How does a small protein hold on to a patch that is greasy in one place and charged in the next? The target here, a PTS sugar transporter from Arcanobacterium, poses that problem. It offers a strand whose backbone can pair with a strand of the binder, nonpolar side chains that want to be covered, and acids and arginines that each call for an opposite charge. Every structure and every verdict on binding below is computed; none has been measured.

Target sequence: MRITEEVAAERPHLQAEEVVAACGGITNIRRIDGSISRITLFLFDMTLVDVLRLRQMGIYSVVIQKESVQLIIGPEAETLLYKIAEKFGNPEEKF

The binder is a minibinder of 65 residues.

Starting design: PEVEVRIIKFKNGTVLVIIEFDGKEYAVLSDDKDYEEKLRRIFKKLGKEEYFEEVLRRFENMINQ

Co-folded model of the target and the binder:
């Protein structure tokens, strides 16, 4: 086992358009949800998730679930959530 | 394959642990409900329960730093 401990460096701004593209585009997103440090994108087609591209953007962790992808972003997660949600209208718990 | 563990403290005090093994990745945040149980389940799923106590201790130390 190898353990490393670090303090998060200042990070580049994530572009909502690039995140959406890496998840299969706006039409592939069923719903989005978020918290202080993460966003969750519920998707129609999970095979469209480009995990490598998401990691190259500086996303700390990309967690694949059955019908969703969870992006661990850190303190800017809520800002990114609202920027993505502007493309749908209502950002919270959209139905 | 080797178990790789990254523990990262954000500016807002939230701590993230990332666990990678055999092409699989798991993440636990300090503000997750039941983060200890989540961490235990990850190491149980990986068959690496012997690592759980060390990782939990370091994770909690980072939270308190």
């Amino acid at each position: 086992m190898r353990i490393t401990e670090e303090v998060a460096a200042e990070r580049p701004h994530l572009q909502a358009e690039e995140v959406v593209a890496a998840c299969g585009g706006i039409t592939n997103i069923r719903r989005i949800d978020g918290s202080i440090s993460r966003i969750t994108l519920f998707l129609f087609d999970m095979t469209l998730v480009d995990v490598l591209r998401l990691r190259q953007m500086g996303i700390y962790s990309v967690v694949i679930q059955k019908e969703s992808v969870q992006l661990i972003i850190g303190p800017e997660a809520e800002t990114l959530l609202y920027k993505i949600a502007e493309k749908f209208g209502n950002p919270e718990e959209k139905f | 394959p080797e178990v790789e563990v990254r523990i990262i403290k954000f500016k807002n005090g939230t701590v993230l642990v990332i666990i990678e093994f055999d092409g699989k990745e798991y993440a636990v945040l300090s503000d997750d409900k039941d983060y200890e149980e989540k961490l235990r389940r990850i190491f149980k799923k990986l068959g690496k329960e012997e690592y759980f106590e060390e990782v939990l201790r370091r994770f909690e130390n980072m939270i308190n730093q």

In the starting model, binder strand 1 runs along target residues Arg2 to Ala8, and the backbones of Val3, Val5, Ile7 and Lys9 hydrogen-bond with the target backbone. Ile8 and Phe10 cover Ala8 and Tyr60, with Phe10 also reaching Gly74 and Pro75. Arg6 pairs with the target's Glu6, Glu25 with Arg55, Asp32 with Arg38, and Arg58 with Glu5. Helix 2 rests on Met1 and Ile3. Each round applies substitutions to the incumbent, the best design so far.

Round 1 introduces Arg6Asn and Phe10Glu in strand 1, Asn12Gln in the following loop and Glu54Gln in helix 2. The set is predicted to destabilize the complex severely, and the incumbent stays. The model finds no trustworthy placement for the variant, so its contacts can't be read. One likely factor is Phe10Glu, which puts a charge where an aromatic ring covered Ala8, Tyr60, Gly74 and Pro75.

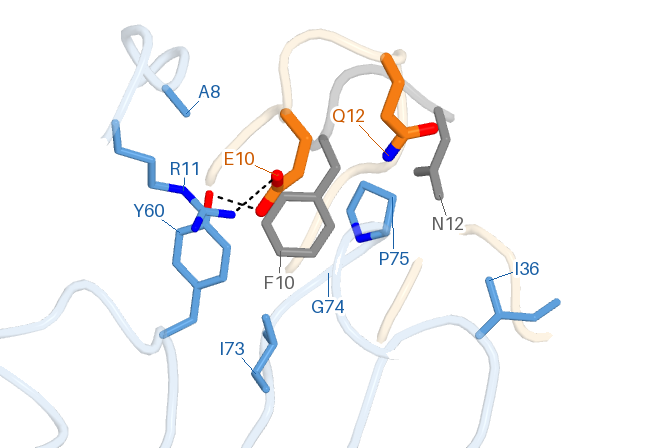
Phe10Glu and Asn12Gln, old side chains gray and new ones orange, with target residues Ala8, Arg11, Ile36, Tyr60, Ile73, Gly74 and Pro75 in blue. Each close-up shows one of several predicted models, with close polar atoms joined by dashes; only those that persist from model to model count as bonds in the text.

Round 2 tries Ile7Leu in strand 1 with Glu49Leu, Arg58Ala and Met62Phe in helix 2. The variant ranks level with the incumbent, which is kept. Leu7 repeats the contacts of Ile7 with Ile3 and Glu5, and residue 49 has no lasting contact before or after. Ala58 gives up the salt bridge to Glu5, while Phe62 touches Glu6 as well as Glu5. Perhaps the larger ring offsets the lost charge pair.

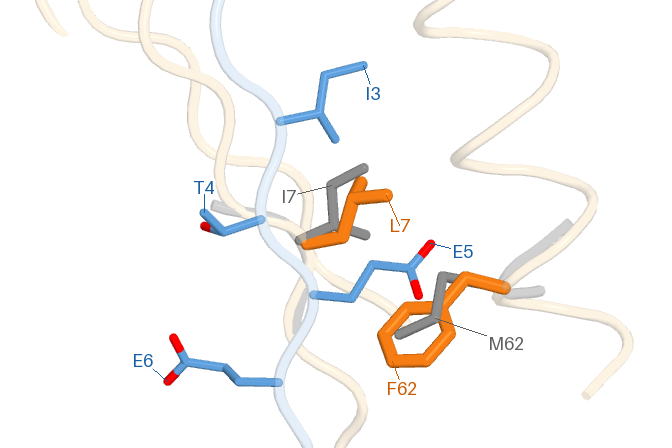
Ile7Leu and Met62Phe beside target residues Ile3, Thr4, Glu5 and Glu6.

Round 3 combines Phe10Tyr in strand 1 with Tyr51Leu, Arg58Leu and Met62Asn in helix 2. It ranks worse, and none of the four is carried forward. Tyr10 keeps the contacts of Phe10 and adds Ile73, and Leu51 still covers Met1. Leu58, however, keeps Ile3 but loses the salt bridge to Glu5, and Asn62 has only slight contact with Glu5. Binder residues Val5 and Ile7 also lose their side-chain contact with Ile3. That thinner nonpolar cover probably outweighs a new hydrogen bond from Asp31 to Ser37.

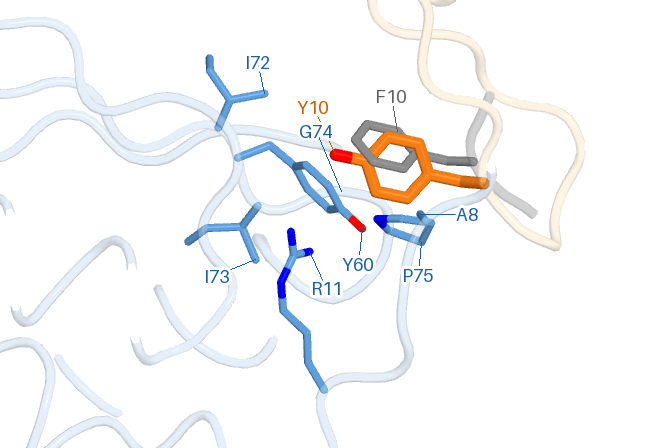
Phe10Tyr among target residues Ala8, Arg11, Tyr60, Ile72, Ile73, Gly74 and Pro75.

Round 4 tests Phe10Lys in strand 1, Ile18Phe in strand 2, and Val55Ala and Met62Ile in helix 2. The complex is predicted to be far less stable, so the incumbent remains. No dependable pose emerges. In the incumbent, Ile18 lies against Tyr60 and Ser61, while Val55 meets Met1 and Met62 meets Glu5. Lys10 replaces a nonpolar ring with a charged chain, a plausible contributor, though the four changes can't be separated.

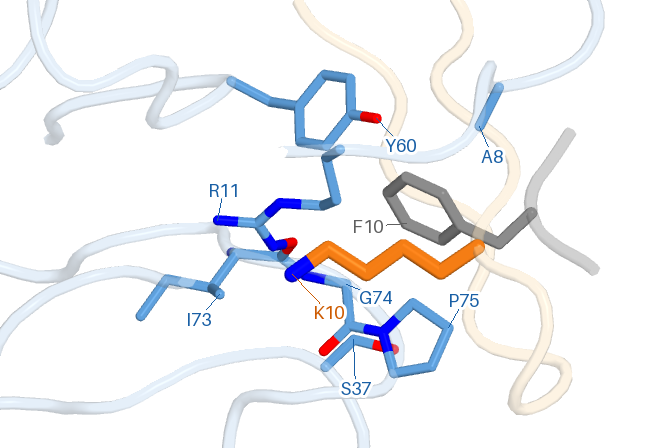
Phe10Lys, laid onto the earlier design's pose, near target residues Ala8, Arg11, Ser37, Tyr60, Ile73, Gly74 and Pro75.

Round 5 brings Ile8Asn in strand 1, Asn12Ile in the loop and Arg58Gly in helix 2. This variant ranks far worse and is dropped. Again the model can't place the binder with confidence. Ile8 had covered Glu6, Ala8 and Tyr60; a polar Asn is probably a poor substitute beside Ala8 and the Tyr60 ring. Gly58 also has no side chain to pair with Glu5.

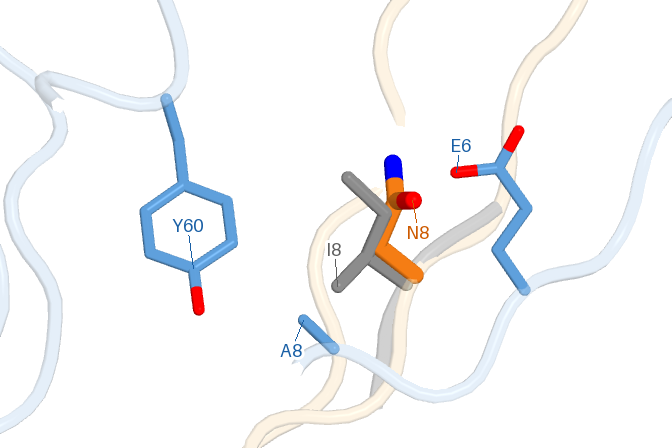
Ile8Asn beside target residues Glu6, Ala8 and Tyr60.

Round 6 makes Leu16Ala in strand 2, Asp31Ser in a loop and Tyr51Leu in helix 2. The trio is predicted to stabilize the complex by a large margin and becomes the new incumbent. Ala16 loses Tyr60 and keeps just a light touch on Ile72, Ser31 has no steady contact, and Leu51 stays on Met1. Elsewhere, Phe10 now reaches Ile72, and Asn12 hydrogen-bonds to Ser37 and rests on Pro75. The smaller Ala16 may make room for Phe10, but no round isolates it.

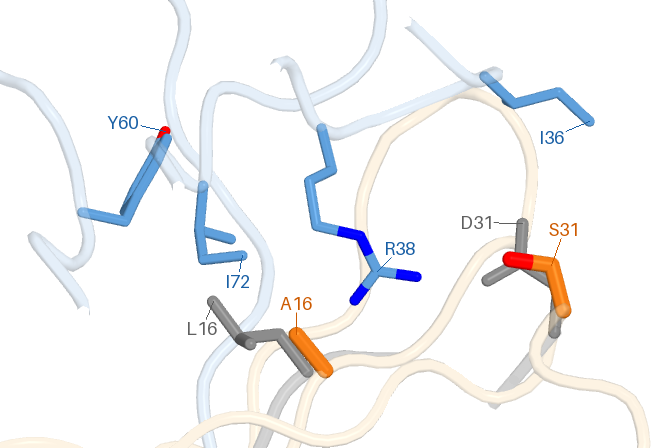
Leu16Ala and Asp31Ser near target residues Ile36, Arg38, Tyr60 and Ile72.

Round 7 applies Lys11Arg and Asn12Asp in the loop, Ala16Arg in strand 2 and Leu51Ile in helix 2. The result ranks far worse, leaving the incumbent in place. The pose is too uncertain to interpret. Before the change, Lys11 paired with Glu10, a partner Arg could also serve. Arg16 looks more troublesome, since it sets a long, charged chain beside nonpolar Ile72.

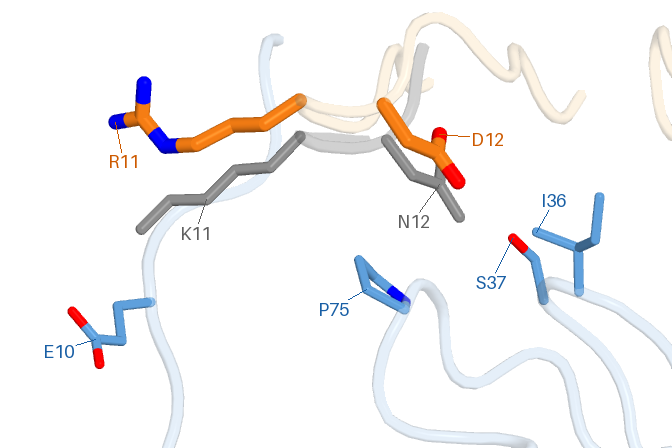
Lys11Arg and Asn12Asp, laid onto the earlier design's pose, near target residues Glu10, Ile36, Ser37 and Pro75.

Round 8 tries Glu2Lys near the start of the chain, Ile18Thr in strand 2, Ala27Gly in strand 3 and Glu54Met in helix 2. It is predicted to destabilize the complex strongly, and nothing is kept. Here the pose can be read. Thr18 keeps Ser61 but loses Tyr60, and Gly27 only grazes Ile72, which Ala27 had covered. Lys2 has slight contact with Met1 and Arg2. Met54 gains Ile3, apparently too little to make up for the nonpolar cover lost in the middle strands.

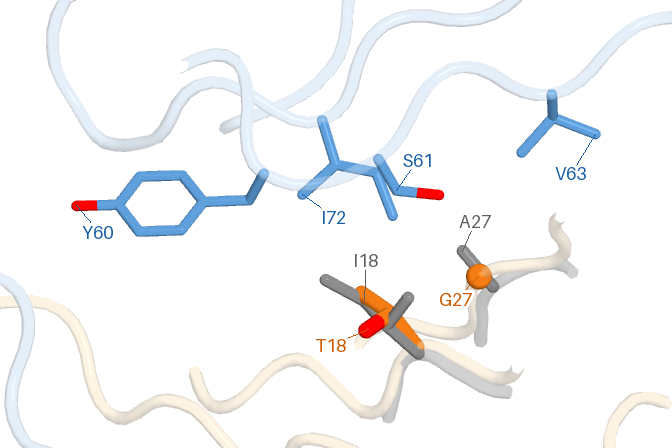
Ala27Gly and Ile18Thr with target residues Tyr60, Ser61, Val63 and Ile72.

Round 9 pairs Glu4Asp and Phe10Val in strand 1 with Ile18Phe in strand 2 and Leu51Ile in helix 2. Its rank is far worse, and the incumbent holds. The model offers no reliable pose. Phe10 had spanned Ala8, Ser37, Tyr60, Ile72, Gly74 and Pro75; Val is nonpolar too, but probably too small to cover all of them.

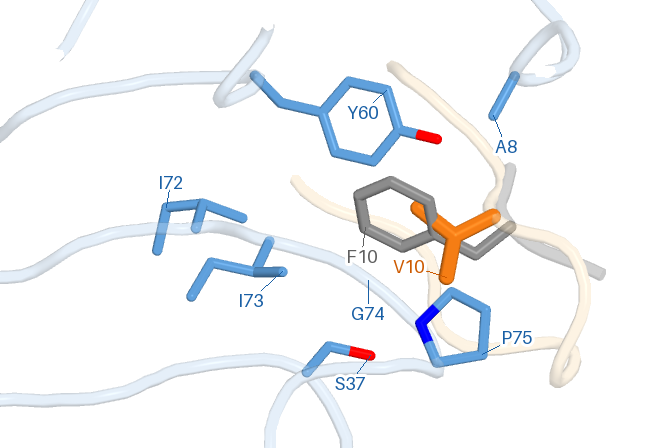
Phe10Val near target residues Ala8, Ser37, Tyr60, Ile72, Ile73, Gly74 and Pro75.

Round 10 introduces Ile8Arg in strand 1, Thr14Gln in strand 2 and Leu51Thr in helix 2. The incumbent survives, because the variant ranks far worse. Arg8 forms a salt bridge with Glu6 and still touches Ala8 and Tyr60, but the binder's Arg6 loses its own bridge to that same Glu6. One charge pair seems simply to replace another. Gln14 shifts from Ser37 to Ile36, Thr51 stays on Met1, and Glu2 and Val5 let go of Met1.

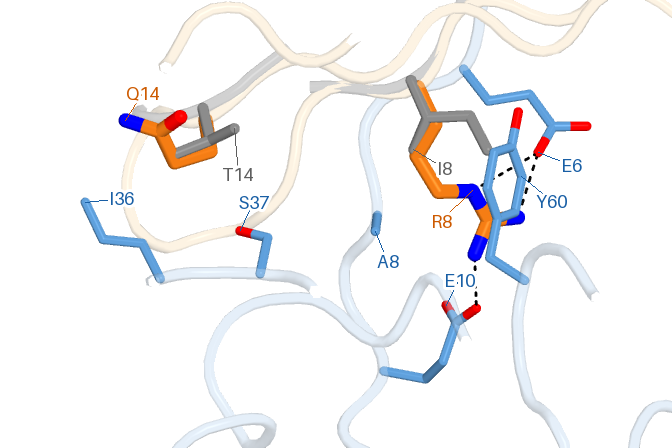
Ile8Arg and Thr14Gln with target residues Glu6, Ala8, Glu10, Ile36, Ser37 and Tyr60.

Round 11 combines Glu2Trp near the chain start with Glu4Tyr and Phe10Val in strand 1. The complex is predicted to be much less stable, and the set is discarded. Trp2 still covers Met1, and Tyr4 gains a firmer contact with Arg2. Val10 holds Ala8, Tyr60, Gly74 and Pro75 but loses Ser37 and Ile72, as its smaller size would suggest. Arg6 also ends up near the target's Arg55, a like charge.

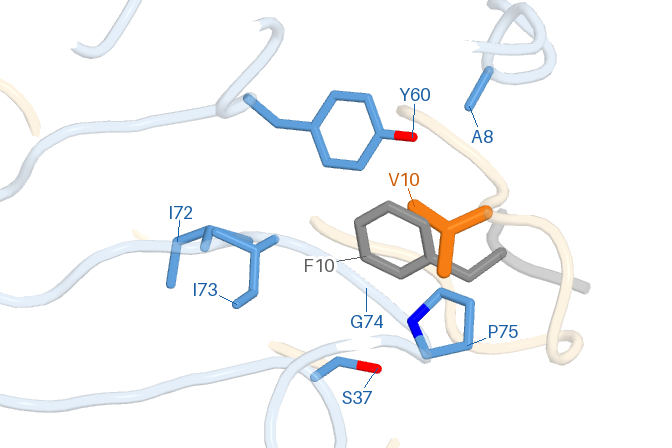
Phe10Val, now alongside Glu2Trp and Glu4Tyr, with target residues Ala8, Ser37, Tyr60, Ile72, Ile73, Gly74 and Pro75.

Round 12 makes Glu4Arg and Val5Leu in strand 1, Glu25Lys in strand 3 and Arg58Leu in helix 2. It ranks far worse, so the incumbent is unchanged. Glu25 had a salt bridge to Arg55; Lys25 faces that arginine with a like charge, although it keeps its hydrogen bonds to Ser61 and the backbone of Val62. This reversal is a likely cost. Leu58 loses the bridge to Glu5 as well, while Leu5 preserves the contacts of Val5.

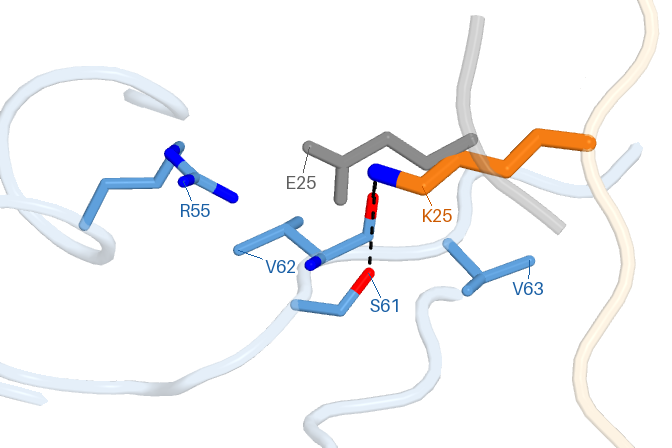
Glu25Lys beside target residues Arg55, Ser61, Val62 and Val63.

Round 13 tests Glu2Ile near the chain start, Glu4Lys and Val5Ile in strand 1, and Glu54Lys in helix 2. The prediction is essentially unchanged, and the incumbent is retained. Ile2 stays on Met1, and Ile5 keeps every contact of Val5. Lys4 sits near Arg2, a like charge, while Lys54 adds Ile3 to its contact with Met1. The gains and losses may roughly cancel.

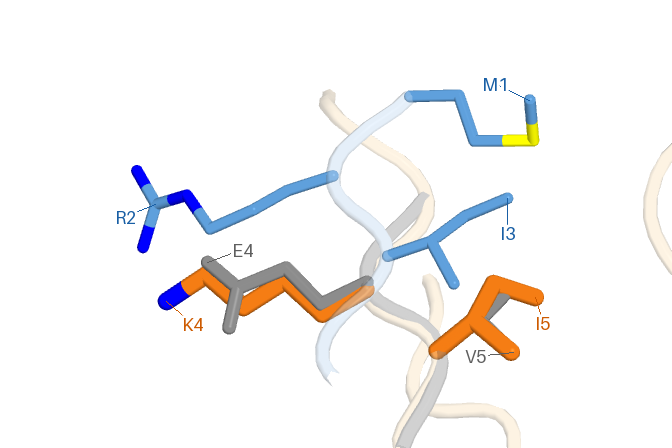
Val5Ile and Glu4Lys near target residues Met1, Arg2 and Ile3.

Round 14 brings together Ile7Leu in strand 1, Asn12Asp in the loop, Thr14Ile in strand 2 and Met62Phe in helix 2. The variant ranks better and takes over as incumbent. Leu7 repeats the contacts of Ile7. Asp12 loses the hydrogen bond to Ser37, Ile14 moves from Ser37 to Ile36, and Phe62 touches both Glu5 and Glu6. Nonpolar Ile14 against nonpolar Ile36 is a sensible match, but the credit belongs to the set.

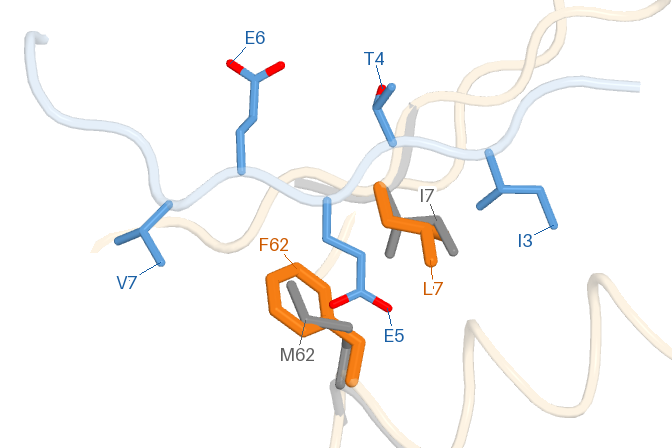
Ile7Leu and Met62Phe with target residues Ile3, Thr4, Glu5, Glu6 and Val7.

Round 15 applies Arg6Ile and Phe10Asn in strand 1, Glu25Arg in strand 3 and Leu51Met in helix 2. It is predicted to destabilize the complex greatly, and all four are rejected. No credible pose is found. Ile6 can't form the salt bridge to Glu6, and Arg25 would bring a positive charge toward Arg55, so lost charge pairing probably contributes, as may the loss of the Phe10 ring.

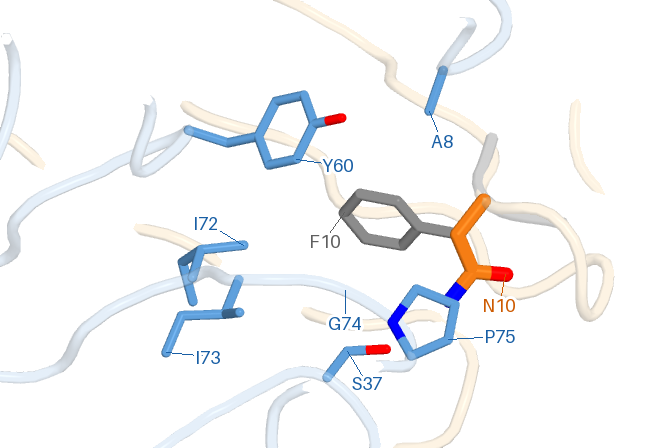
Phe10Asn, laid onto the earlier design's pose, near target residues Ala8, Ser37, Tyr60, Ile72, Ile73, Gly74 and Pro75.

Round 16 changes Asp22Glu in a loop, and Val55Ala and Arg58Ala in helix 2. The variant ranks about even, and the incumbent stays. Residue 22 has no steady contact either way. Ala55 still meets Met1, and Ala58 keeps Ile3 while losing the salt bridge to Glu5. That bridge may therefore contribute little, which agrees with round 2.

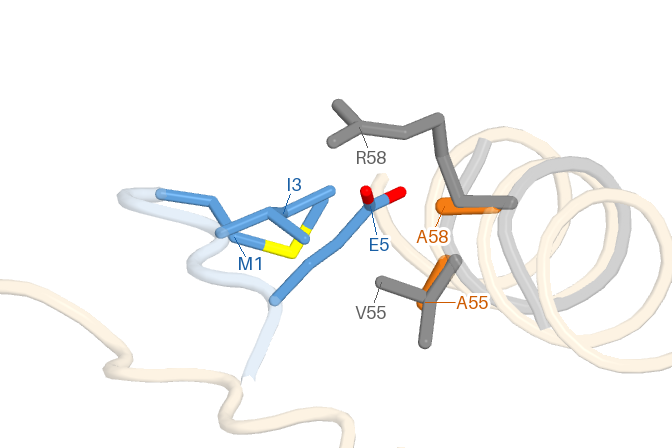
Arg58Ala and Val55Ala beside target residues Met1, Ile3 and Glu5.

Round 17 tries Asp12Glu in the loop after strand 1, Leu29Met in strand 3 and Asp32Ser in a loop. The prediction is far worse, and the incumbent is kept. Glu12 actually gains contacts, with a hydrogen bond to Ser37 and cover on Ile36 and Pro75. Met29 loses Ser37 but holds Arg38, whereas Ser32 gives up the salt bridge to Arg38. Losing that opposite charge is the plainest candidate cause.

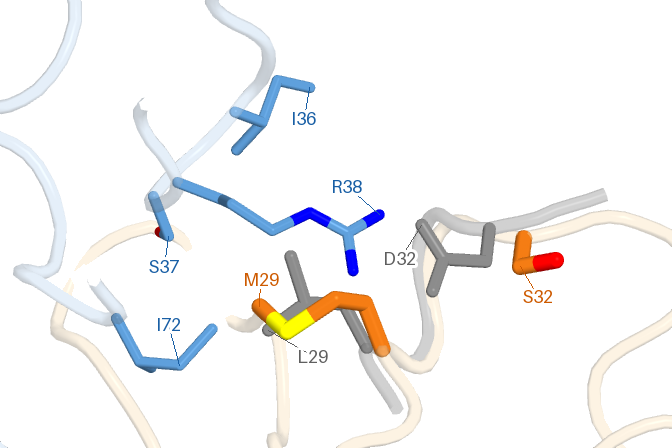
Leu29Met and Asp32Ser with target residues Ile36, Ser37, Arg38 and Ile72.

The best design overall is the one from round 14, predicted to be far better than the start. It carries Ile7Leu, Asn12Asp, Thr14Ile, Leu16Ala, Asp31Ser, Tyr51Leu and Met62Phe.

Final design: PEVEVRLIKFKDGIVAVIIEFDGKEYAVLSSDKDYEEKLRRIFKKLGKEELFEEVLRRFENFINQ

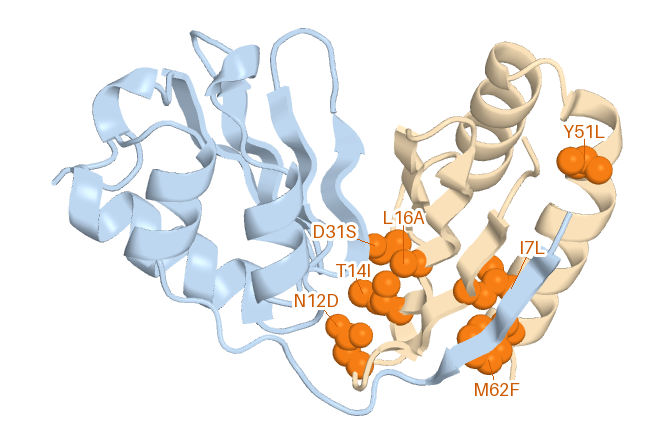
The whole final complex, target pale blue and binder pale orange, with side chains that differ from the start shown as orange spheres.

For this target, the predictions favor a binder strand paired with residues Arg2 to Ala8, carrying a large aromatic at position 10. Phe serves best there: Tyr appears in a set that ranks worse, and Glu, Lys, Val and Asn only in sets that rank far worse. Ile suits positions 8 and 18, near Tyr60; polar, charged or, at 18, aromatic replacements all sit in strongly losing sets. A small Ala at 16 and a nonpolar Ile at 14 belong to winning sets, though neither is tested alone.

Charge should complement the target: Arg6 for Glu6, Glu25 for Arg55, Asp32 for Arg38. Every set that changes one of these ranks far worse, always with other substitutions present. Arg58 seems less critical, since Ala is tolerated there twice. Positions 2, 4, 5 and 54 accept one combined change without a clear effect, and Leu51 and Phe62 fit the winning design on helix 2. The things to avoid are charged or undersized side chains at position 10, a long charged one at 16, and positive charge facing Arg55.